The target is an IS110 family transposase from Flavobacteriaceae, possibly a single domain of it, and the binder is a 113-residue nanobody. Computation supplies every structure and every change in binding described here, and no measurement has confirmed them.

Target sequence: MKNEILKLSLGVDVSKETLAVCLCRLTARLTKEFEDPFEVSNDLSGFKKLVKWLLKNASSPEDIVVVMESTGIYHEALVYHLYGEGFPVSVMQSGRVKRYAQSLDQRSKTDALDSRMLAMLGCERELALWSHQIQYYVS

Starting nanobody: DVQLVESGGGLVQPGGSLRLSCAASESIAGIDLLAWYRQGPGEQRELVAVIRRTEKTYYADSVKGRFTISRDNAKNMVYLLMSNLRPEDTAVYYCNRIGYEPWGQGTQVTVSS

Folding the sequences together gives this model.
Amino acid sequence: MKNEILKLSLGVDVSKETLAVCLCRLTARLTKEFEDPFEVSNDLSGFKKLVKWLLKNASSPEDIVVVMESTGIYHEALVYHLYGEGFPVSVMQSGRVKRYAQSLDQRSKTDALDSRMLAMLGCERELALWSHQIQYYVS
Amino acid sequence: DVQLVESGGGLVQPGGSLRLSCAASESIAGIDLLAWYRQGPGEQRELVAVIRRTEKTYYADSVKGRFTISRDNAKNMVYLLMSNLRPEDTAVYYCNRIGYEPWGQGTQVTVSS
Repeated sequence: MKNEILKLSLGVDVSKETLAVCLCRLTARLTKEFEDPFEVSNDLSGFKKLVKWLLKNASSPEDIVVVMESTGIYHEALVYHLYGEGFPVSVMQSGRVKRYAQSLDQRSKTDALDSRMLAMLGCERELALWSHQIQYYVS
Repeated sequence: DVQLVESGGGLVQPGGSLRLSCAASESIAGIDLLAWYRQGPGEQRELVAVIRRTEKTYYADSVKGRFTISRDNAKNMVYLLMSNLRPEDTAVYYCNRIGYEPWGQGTQVTVSS
């Protein structure tokens, strides 16, 4: 158990033109290990680069939960792309992200990059997953 | 809020076997990391076994080969089958989601001659 990885989480800080990303590994000792963060473009070229990089870190898309904050429209293309590639994706409401960040002030001793905080959240919590569903309501 | 209730503890002789049960108040089919922990007298709570939604399992070195975690999503149950029990396995055993703060009451396992 000591060397096993239980879960992988990618935090994504979405901007208009760039995606800042950070990978967190939850170990069997319940410690969190972070890769150095990096950026890719917020377009198809960047999405493909990100996907190739993610698949070097896991044998299947299902092994990595991708976590981002809902920020207007800039995250939508990425969400559809990653979902189509088979990655579990969680899109967090801004209020929940803020509450989590506040809970970390004394524990982490860092006001870390948004991508690192989101990656940590994905390792620490079972998050609701985004899905493309349409429901009809009869009134 | 999924509530998890442990049961099946008891007094058992060294070398014996015991099956712990963990009943969930809601569906566990979508819960990825379900775990058994234990806390011995004067000790910190420690991770014993983990089972993923894919049913891949992980075990602490101290119990590997003797304990088996399983999940039954249809019945909303998590199990811990403990075999070849030793006095050092004496503890209160807890079932929880990894990263979930509310703990149940646990179930006491005592291994004594």

Residues are numbered sequentially along each chain, without an antibody numbering scheme. The nanobody sits against the target's N-terminal stretch and neighbouring strands and loops. In CDR1, L33 rests against target K7, while D32 makes a backbone hydrogen bond to target E126, bringing two negative charges close together. In CDR2, R52 hydrogen-bonds to the backbone of target L6, and Y58 lies over target E4 and L6 and bonds to the backbone of I5. CDR3 residue I98 meets target L30, and framework residue L47 meets target M1.

All mutations are in the nanobody. Each mutant is compared with the parent sequence, meaning the best design so far.

The first mutant, I31H, replaces a CDR1 isoleucine that only grazes target E126. Predicted binding is essentially unchanged. The histidine hydrogen-bonds to E126, binder R97 gains a salt bridge to it, and the close approach of like charges at binder D32 disappears. These favourable-looking changes bring no net benefit, and I31 stays.

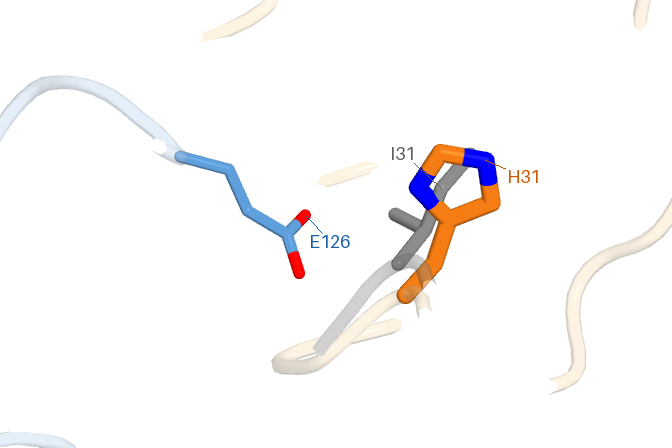
I31H beside target E126, with the old side chain in gray, the new one in orange and target residues in blue. Each close-up shows one of several predicted models, with close polar atoms joined by dashes; some don't hold up in repeat predictions, and the text doesn't count them.

L33M alters the CDR1 leucine resting against target K7. This mutant is a poorer predicted binder, and its position on the target is uncertain. Methionine is also hydrophobic, but its unbranched, flexible chain may fill the space less well.

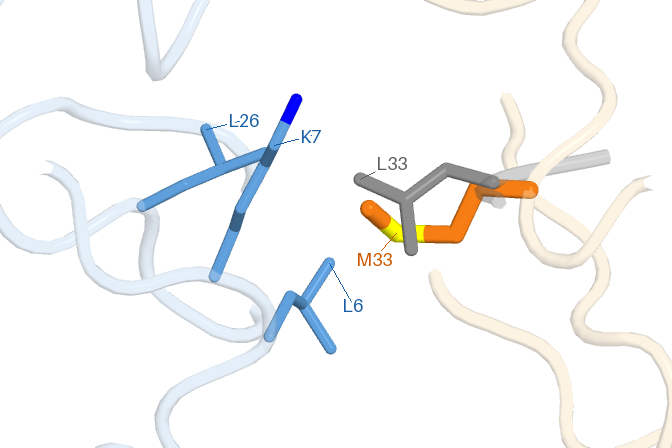
L33M with target L6, K7 and L26.

G30F puts an aromatic ring on a CDR1 glycine at the fringe of target E126. The modelled interface neither improves nor deteriorates. The phenylalanine makes equally little contact, so it probably finds no surface to cover, and the glycine is retained.

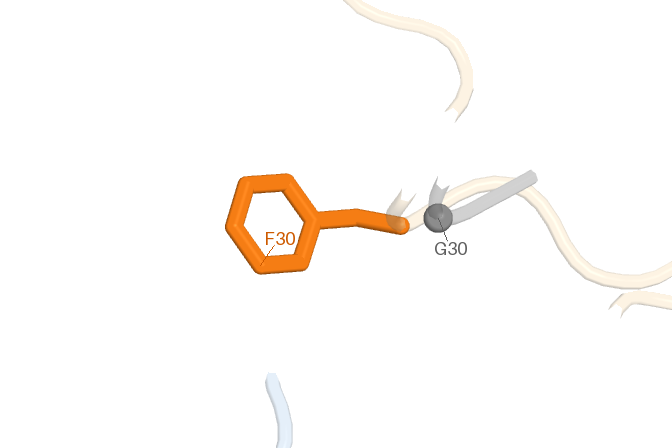
G30F, with no target residue near enough to be drawn.

L33R exchanges the leucine against target K7 for a positively charged residue. The mutant is predicted to bind far worse, with no reliable binding mode. Arginine plausibly both disrupts the nonpolar contact and repels the lysine.

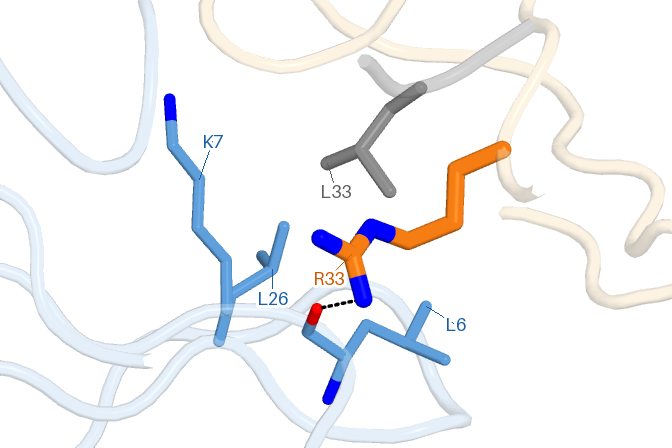
L33R with target L6, K7 and L26.

D32G+Y58S+R97N changes all three CDRs. In the parent sequence, D32 bonds through its backbone to target E126, R97 skims the same residue, and Y58 engages target E4, I5 and L6. The result is expected to be a much weaker binder, and it cannot be placed with confidence. Losing the tyrosine ring is a plausible cause, but the three effects cannot be separated.

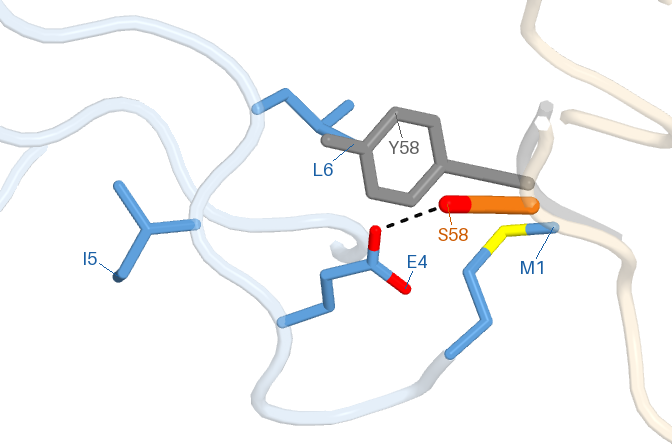
Y58S with target M1, E4, I5 and L6.

E101P replaces a CDR3 glutamate that has no consistent contact with the target. The modelled interface deteriorates, and the binding mode becomes doubtful. No lost contact explains this, although proline could distort the loop.

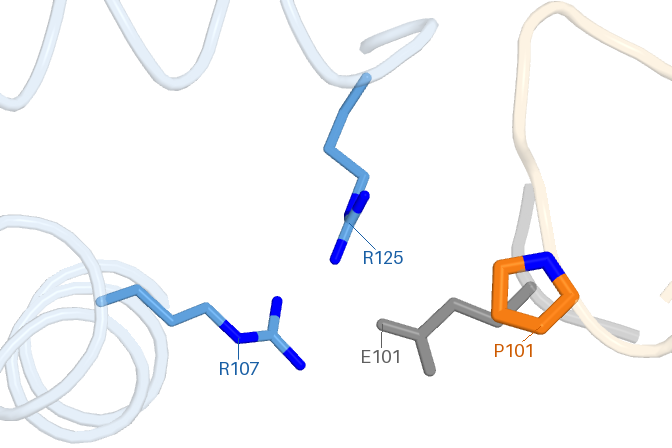
E101P overlaid on the parent's pose, with target R107 and R125.

E101M gives that same non-contacting position a flexible, nonpolar side chain. It is a poorer predicted binder, again with an uncertain placement. Since two very different replacements both cost something, the glutamate itself may matter, perhaps through its charge at longer range.

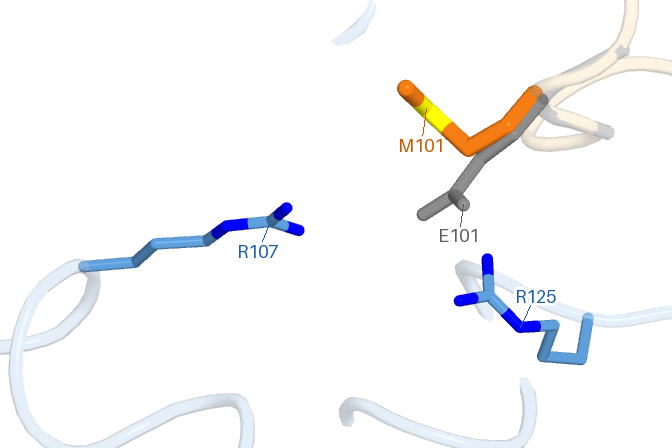
E101M overlaid on the parent's pose, with target R107 and R125.

L33N swaps the leucine next to target K7 for a polar residue of similar size. This mutant is predicted to bind much worse and has no well-defined pose. Size alone appears insufficient here, and an amide is probably a poor substitute for a hydrocarbon surface.

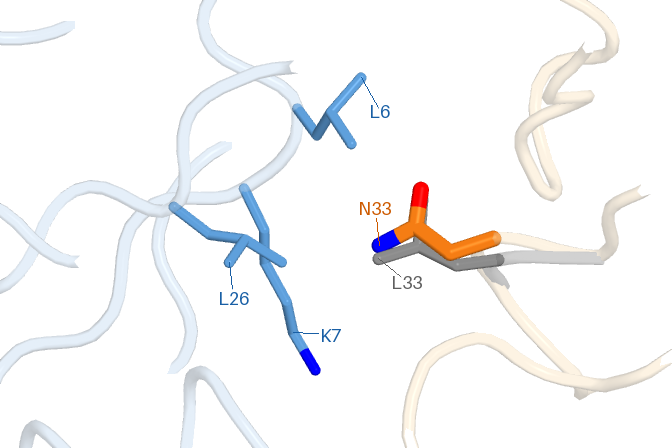
L33N overlaid on the parent's pose, with target L6, K7 and L26.

R52W replaces the CDR2 arginine that hydrogen-bonds to the backbone of target L6. The modelled interface deteriorates sharply, leaving the nanobody's orientation unresolved. A rigid indole probably cannot reproduce the bond that the long, flexible arginine makes.

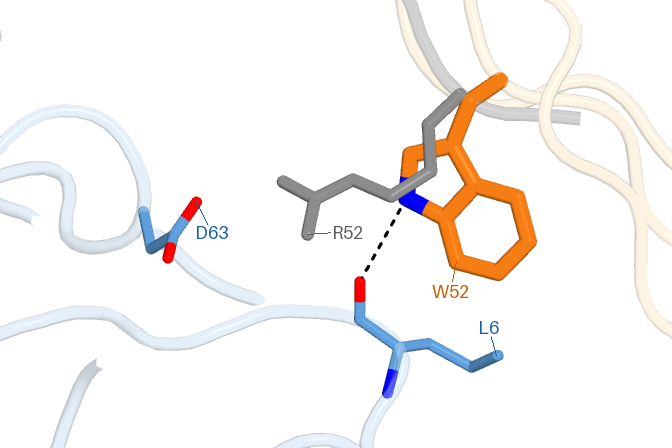
R52W with target L6 and D63.

G99N adds a side chain to a CDR3 glycine that brushes target E124 and R125. The mutant is a better predicted binder and becomes the parent sequence. The asparagine only lightly contacts target C123 and E124, which does little to explain the gain. Replacing a flexible glycine may help to steady the loop.

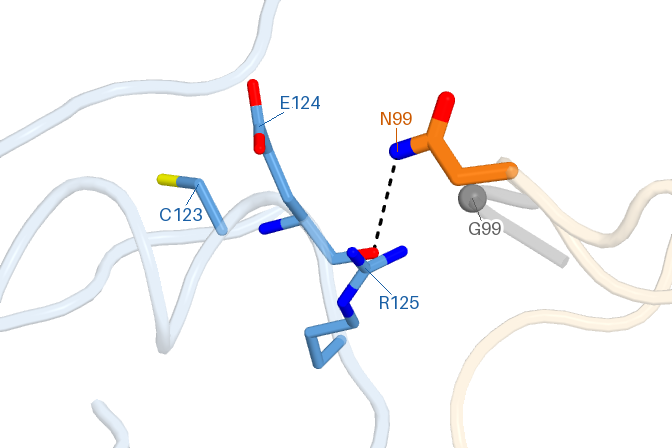
G99N with target C123, E124 and R125.

L33F enlarges the leucine that, in this parent, lies against target K7 and makes a backbone hydrogen bond to target E126. It is expected to be a far weaker binder, and no dependable pose emerges. The ring may be too bulky. Together with the methionine, arginine and asparagine results, this suggests a site that needs both leucine's shape and its hydrophobicity.

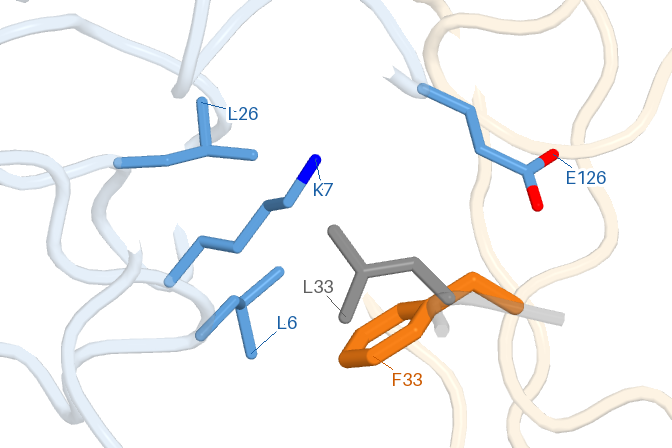
L33F with target L6, K7, L26 and E126.

K56R+Y58F+I98R alters three contacting residues. K56 forms a salt bridge with target D63, Y58 covers target E4, I5 and L6 and bonds to the I5 backbone, and I98 meets target L30. The mutant is predicted to bind far worse, with its placement in doubt. Putting a charge against L30 or removing the tyrosine hydroxyl could each hurt, and the lysine swap may contribute too, but none is tested alone.

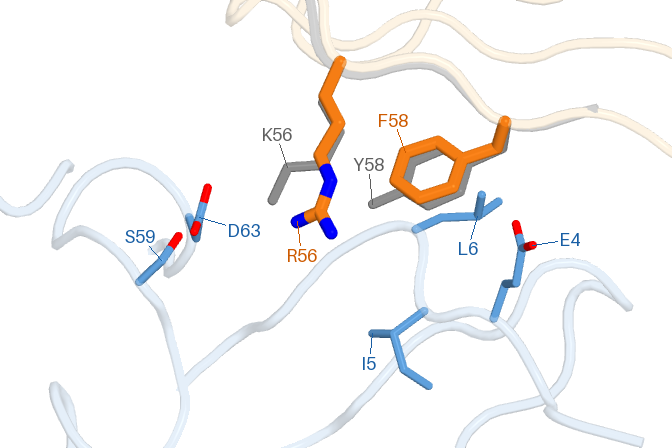
Y58F and K56R overlaid on the parent's pose, with target E4, I5, L6, S59 and D63.

Y58W+I98V+N99L changes the same tyrosine over target E4 to L6, the isoleucine against target L30, and the asparagine at the edge of target C123 and E124. The modelled interface improves, and all three mutations pass into the parent sequence. W58 hydrogen-bonds to target E4 and spreads over E4, L6 and A28. V98 only skirts target L26 and L30, while L99 settles against both and against E124. Binder Y100 now lies along target E126 and bonds to its backbone. Broader packing is a likely reason, though no single mutation can be credited.

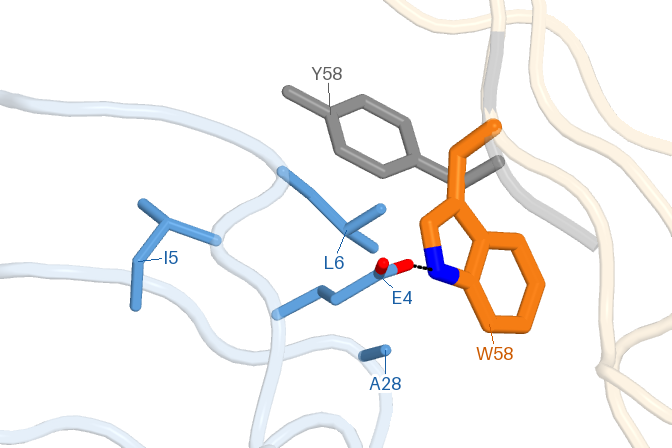
Y58W with target E4, I5, L6 and A28.

W58E turns the tryptophan over target E4, L6 and A28 into an acid. This is a much poorer predicted binder, without a trustworthy pose. Glutamate removes the broad ring surface and probably brings a negative charge near E4, so the position appears to need an aromatic residue.

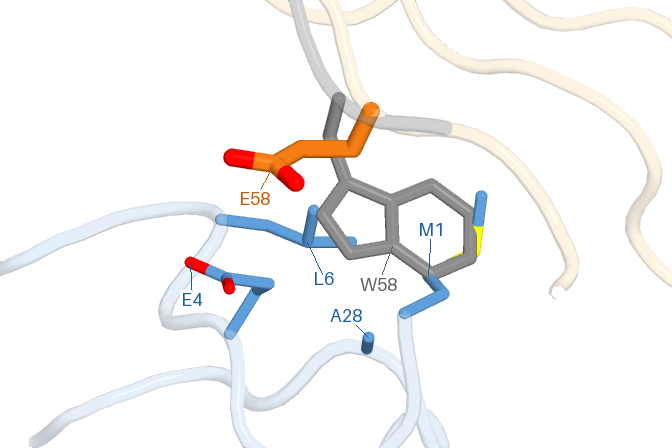
W58E with target M1, E4, L6 and A28.

D32Y replaces the CDR1 aspartate whose backbone bonds to target E126. The mutant is predicted to bind far better and becomes the parent sequence. Y32 keeps the backbone bond and adds contact with target K7. Binder L33 now reaches target L6 and binder Y100 reaches target R125, although a salt bridge between binder K64 and target E4 is lost. The ring probably suits the hydrocarbon stem of K7, and removing a negative charge from an acidic neighbourhood may also help.

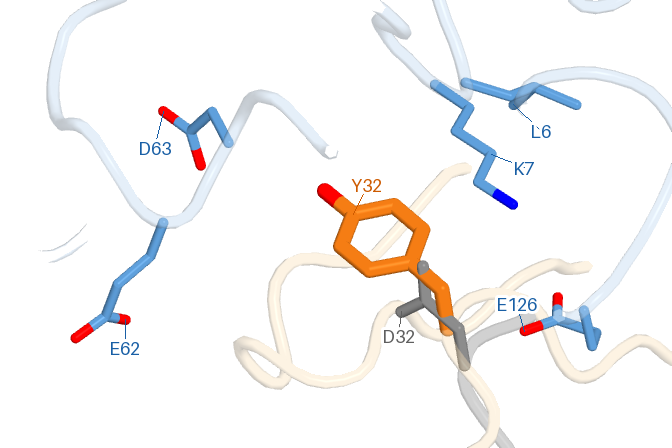
D32Y with target L6, K7, E62, D63 and E126.

I31N changes the isoleucine that by now sits firmly against target E126. It is expected to be a weaker binder. The asparagine hardly reaches E126, and binder Y100 loses its contacts with target R125 and E126, including the backbone bond. Position 31 may need enough bulk to support this corner, which histidine could also have supplied in the starting design.

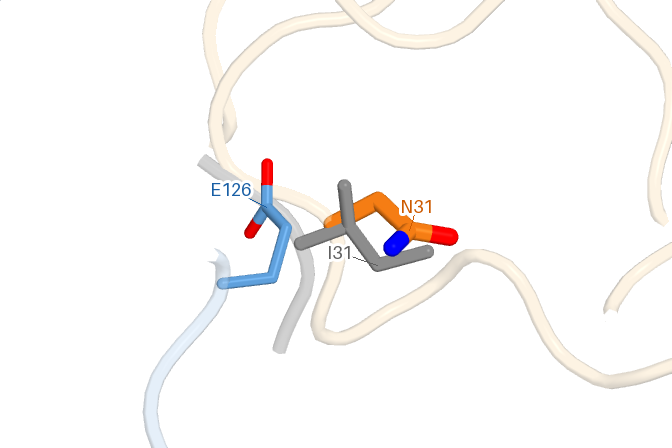
I31N with target E126.

L99N restores asparagine in place of the leucine against target L26, L30 and E124. Predicted binding stays about level, so the parent sequence keeps L99. The asparagine makes only glancing contacts with those residues and with target C123 and R125. The leucine's packing therefore seems dispensable in this background, hinting that the earlier triple mutant owed more to its other mutations.

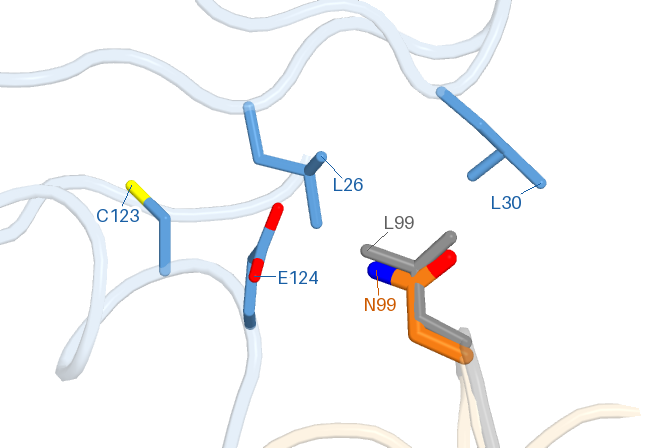
L99N with target L26, L30, C123 and E124.

G30L adds a hydrophobic side chain to the glycine on the margin of target E126. The mutant is expected to bind about as well as the parent sequence and is not carried forward. Like phenylalanine, leucine scarcely meets the target, suggesting that this position lies outside the useful interface.

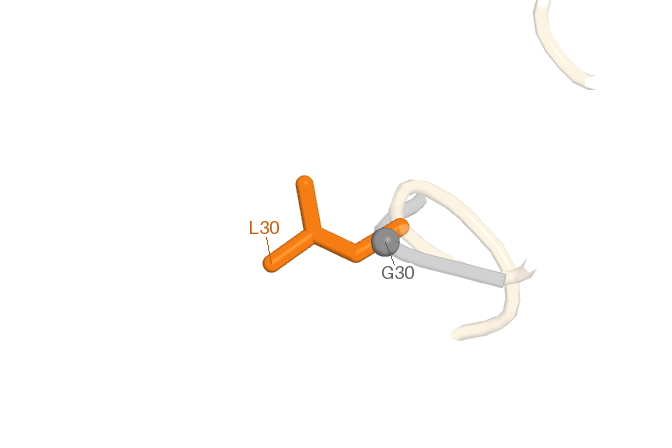
G30L, with no target residue within drawing range.

The best design overall carries D32Y+Y58W+I98V+G99L relative to the start. It is a far better predicted binder than the starting nanobody, and its interface is modelled with confidence.

Final nanobody: DVQLVESGGGLVQPGGSLRLSCAASESIAGIYLLAWYRQGPGEQRELVAVIRRTEKTWYADSVKGRFTISRDNAKNMVYLLMSNLRPEDTAVYYCNRVLYEPWGQGTQVTVSS

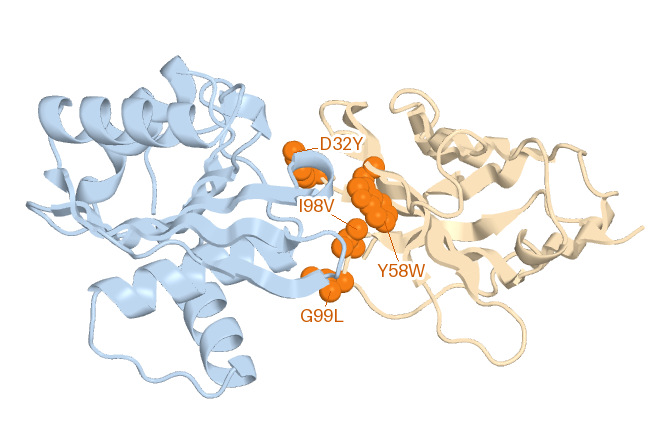
The final complex, with the target in pale blue, the nanobody in pale orange and the side chains that differ from the start as orange spheres.

For this target, the predictions favor a binder that covers target L6 and K7 with well-fitted nonpolar and aromatic side chains while holding the loop around target E126. In CDR1, that means tyrosine at 32 and leucine at 33, both lying against K7 and making backbone bonds to E126, with a substantial residue such as isoleucine at 31. In CDR2, it means a large aromatic at 58 over target L6 and A28, V50 against L6, and arginine at 52 bonding to the backbone of target I5 and L6. Binder T54 and K56 extend the interface to target S59, E62 and D63, though neither is tested alone. In CDR3, Y100 engages target R125 and E126, position 99 accepts either leucine or asparagine, and E101 is best retained despite its lack of direct contact.

The predictions disfavor every tested replacement of binder L33, tryptophan at 52, an acid at 58 and asparagine at 31. Arginine at 98 is suspect, but appears only alongside other mutations. Extra bulk at binder position 30 and additional polar bonds to target E126 through histidine at 31 bring no predicted gain.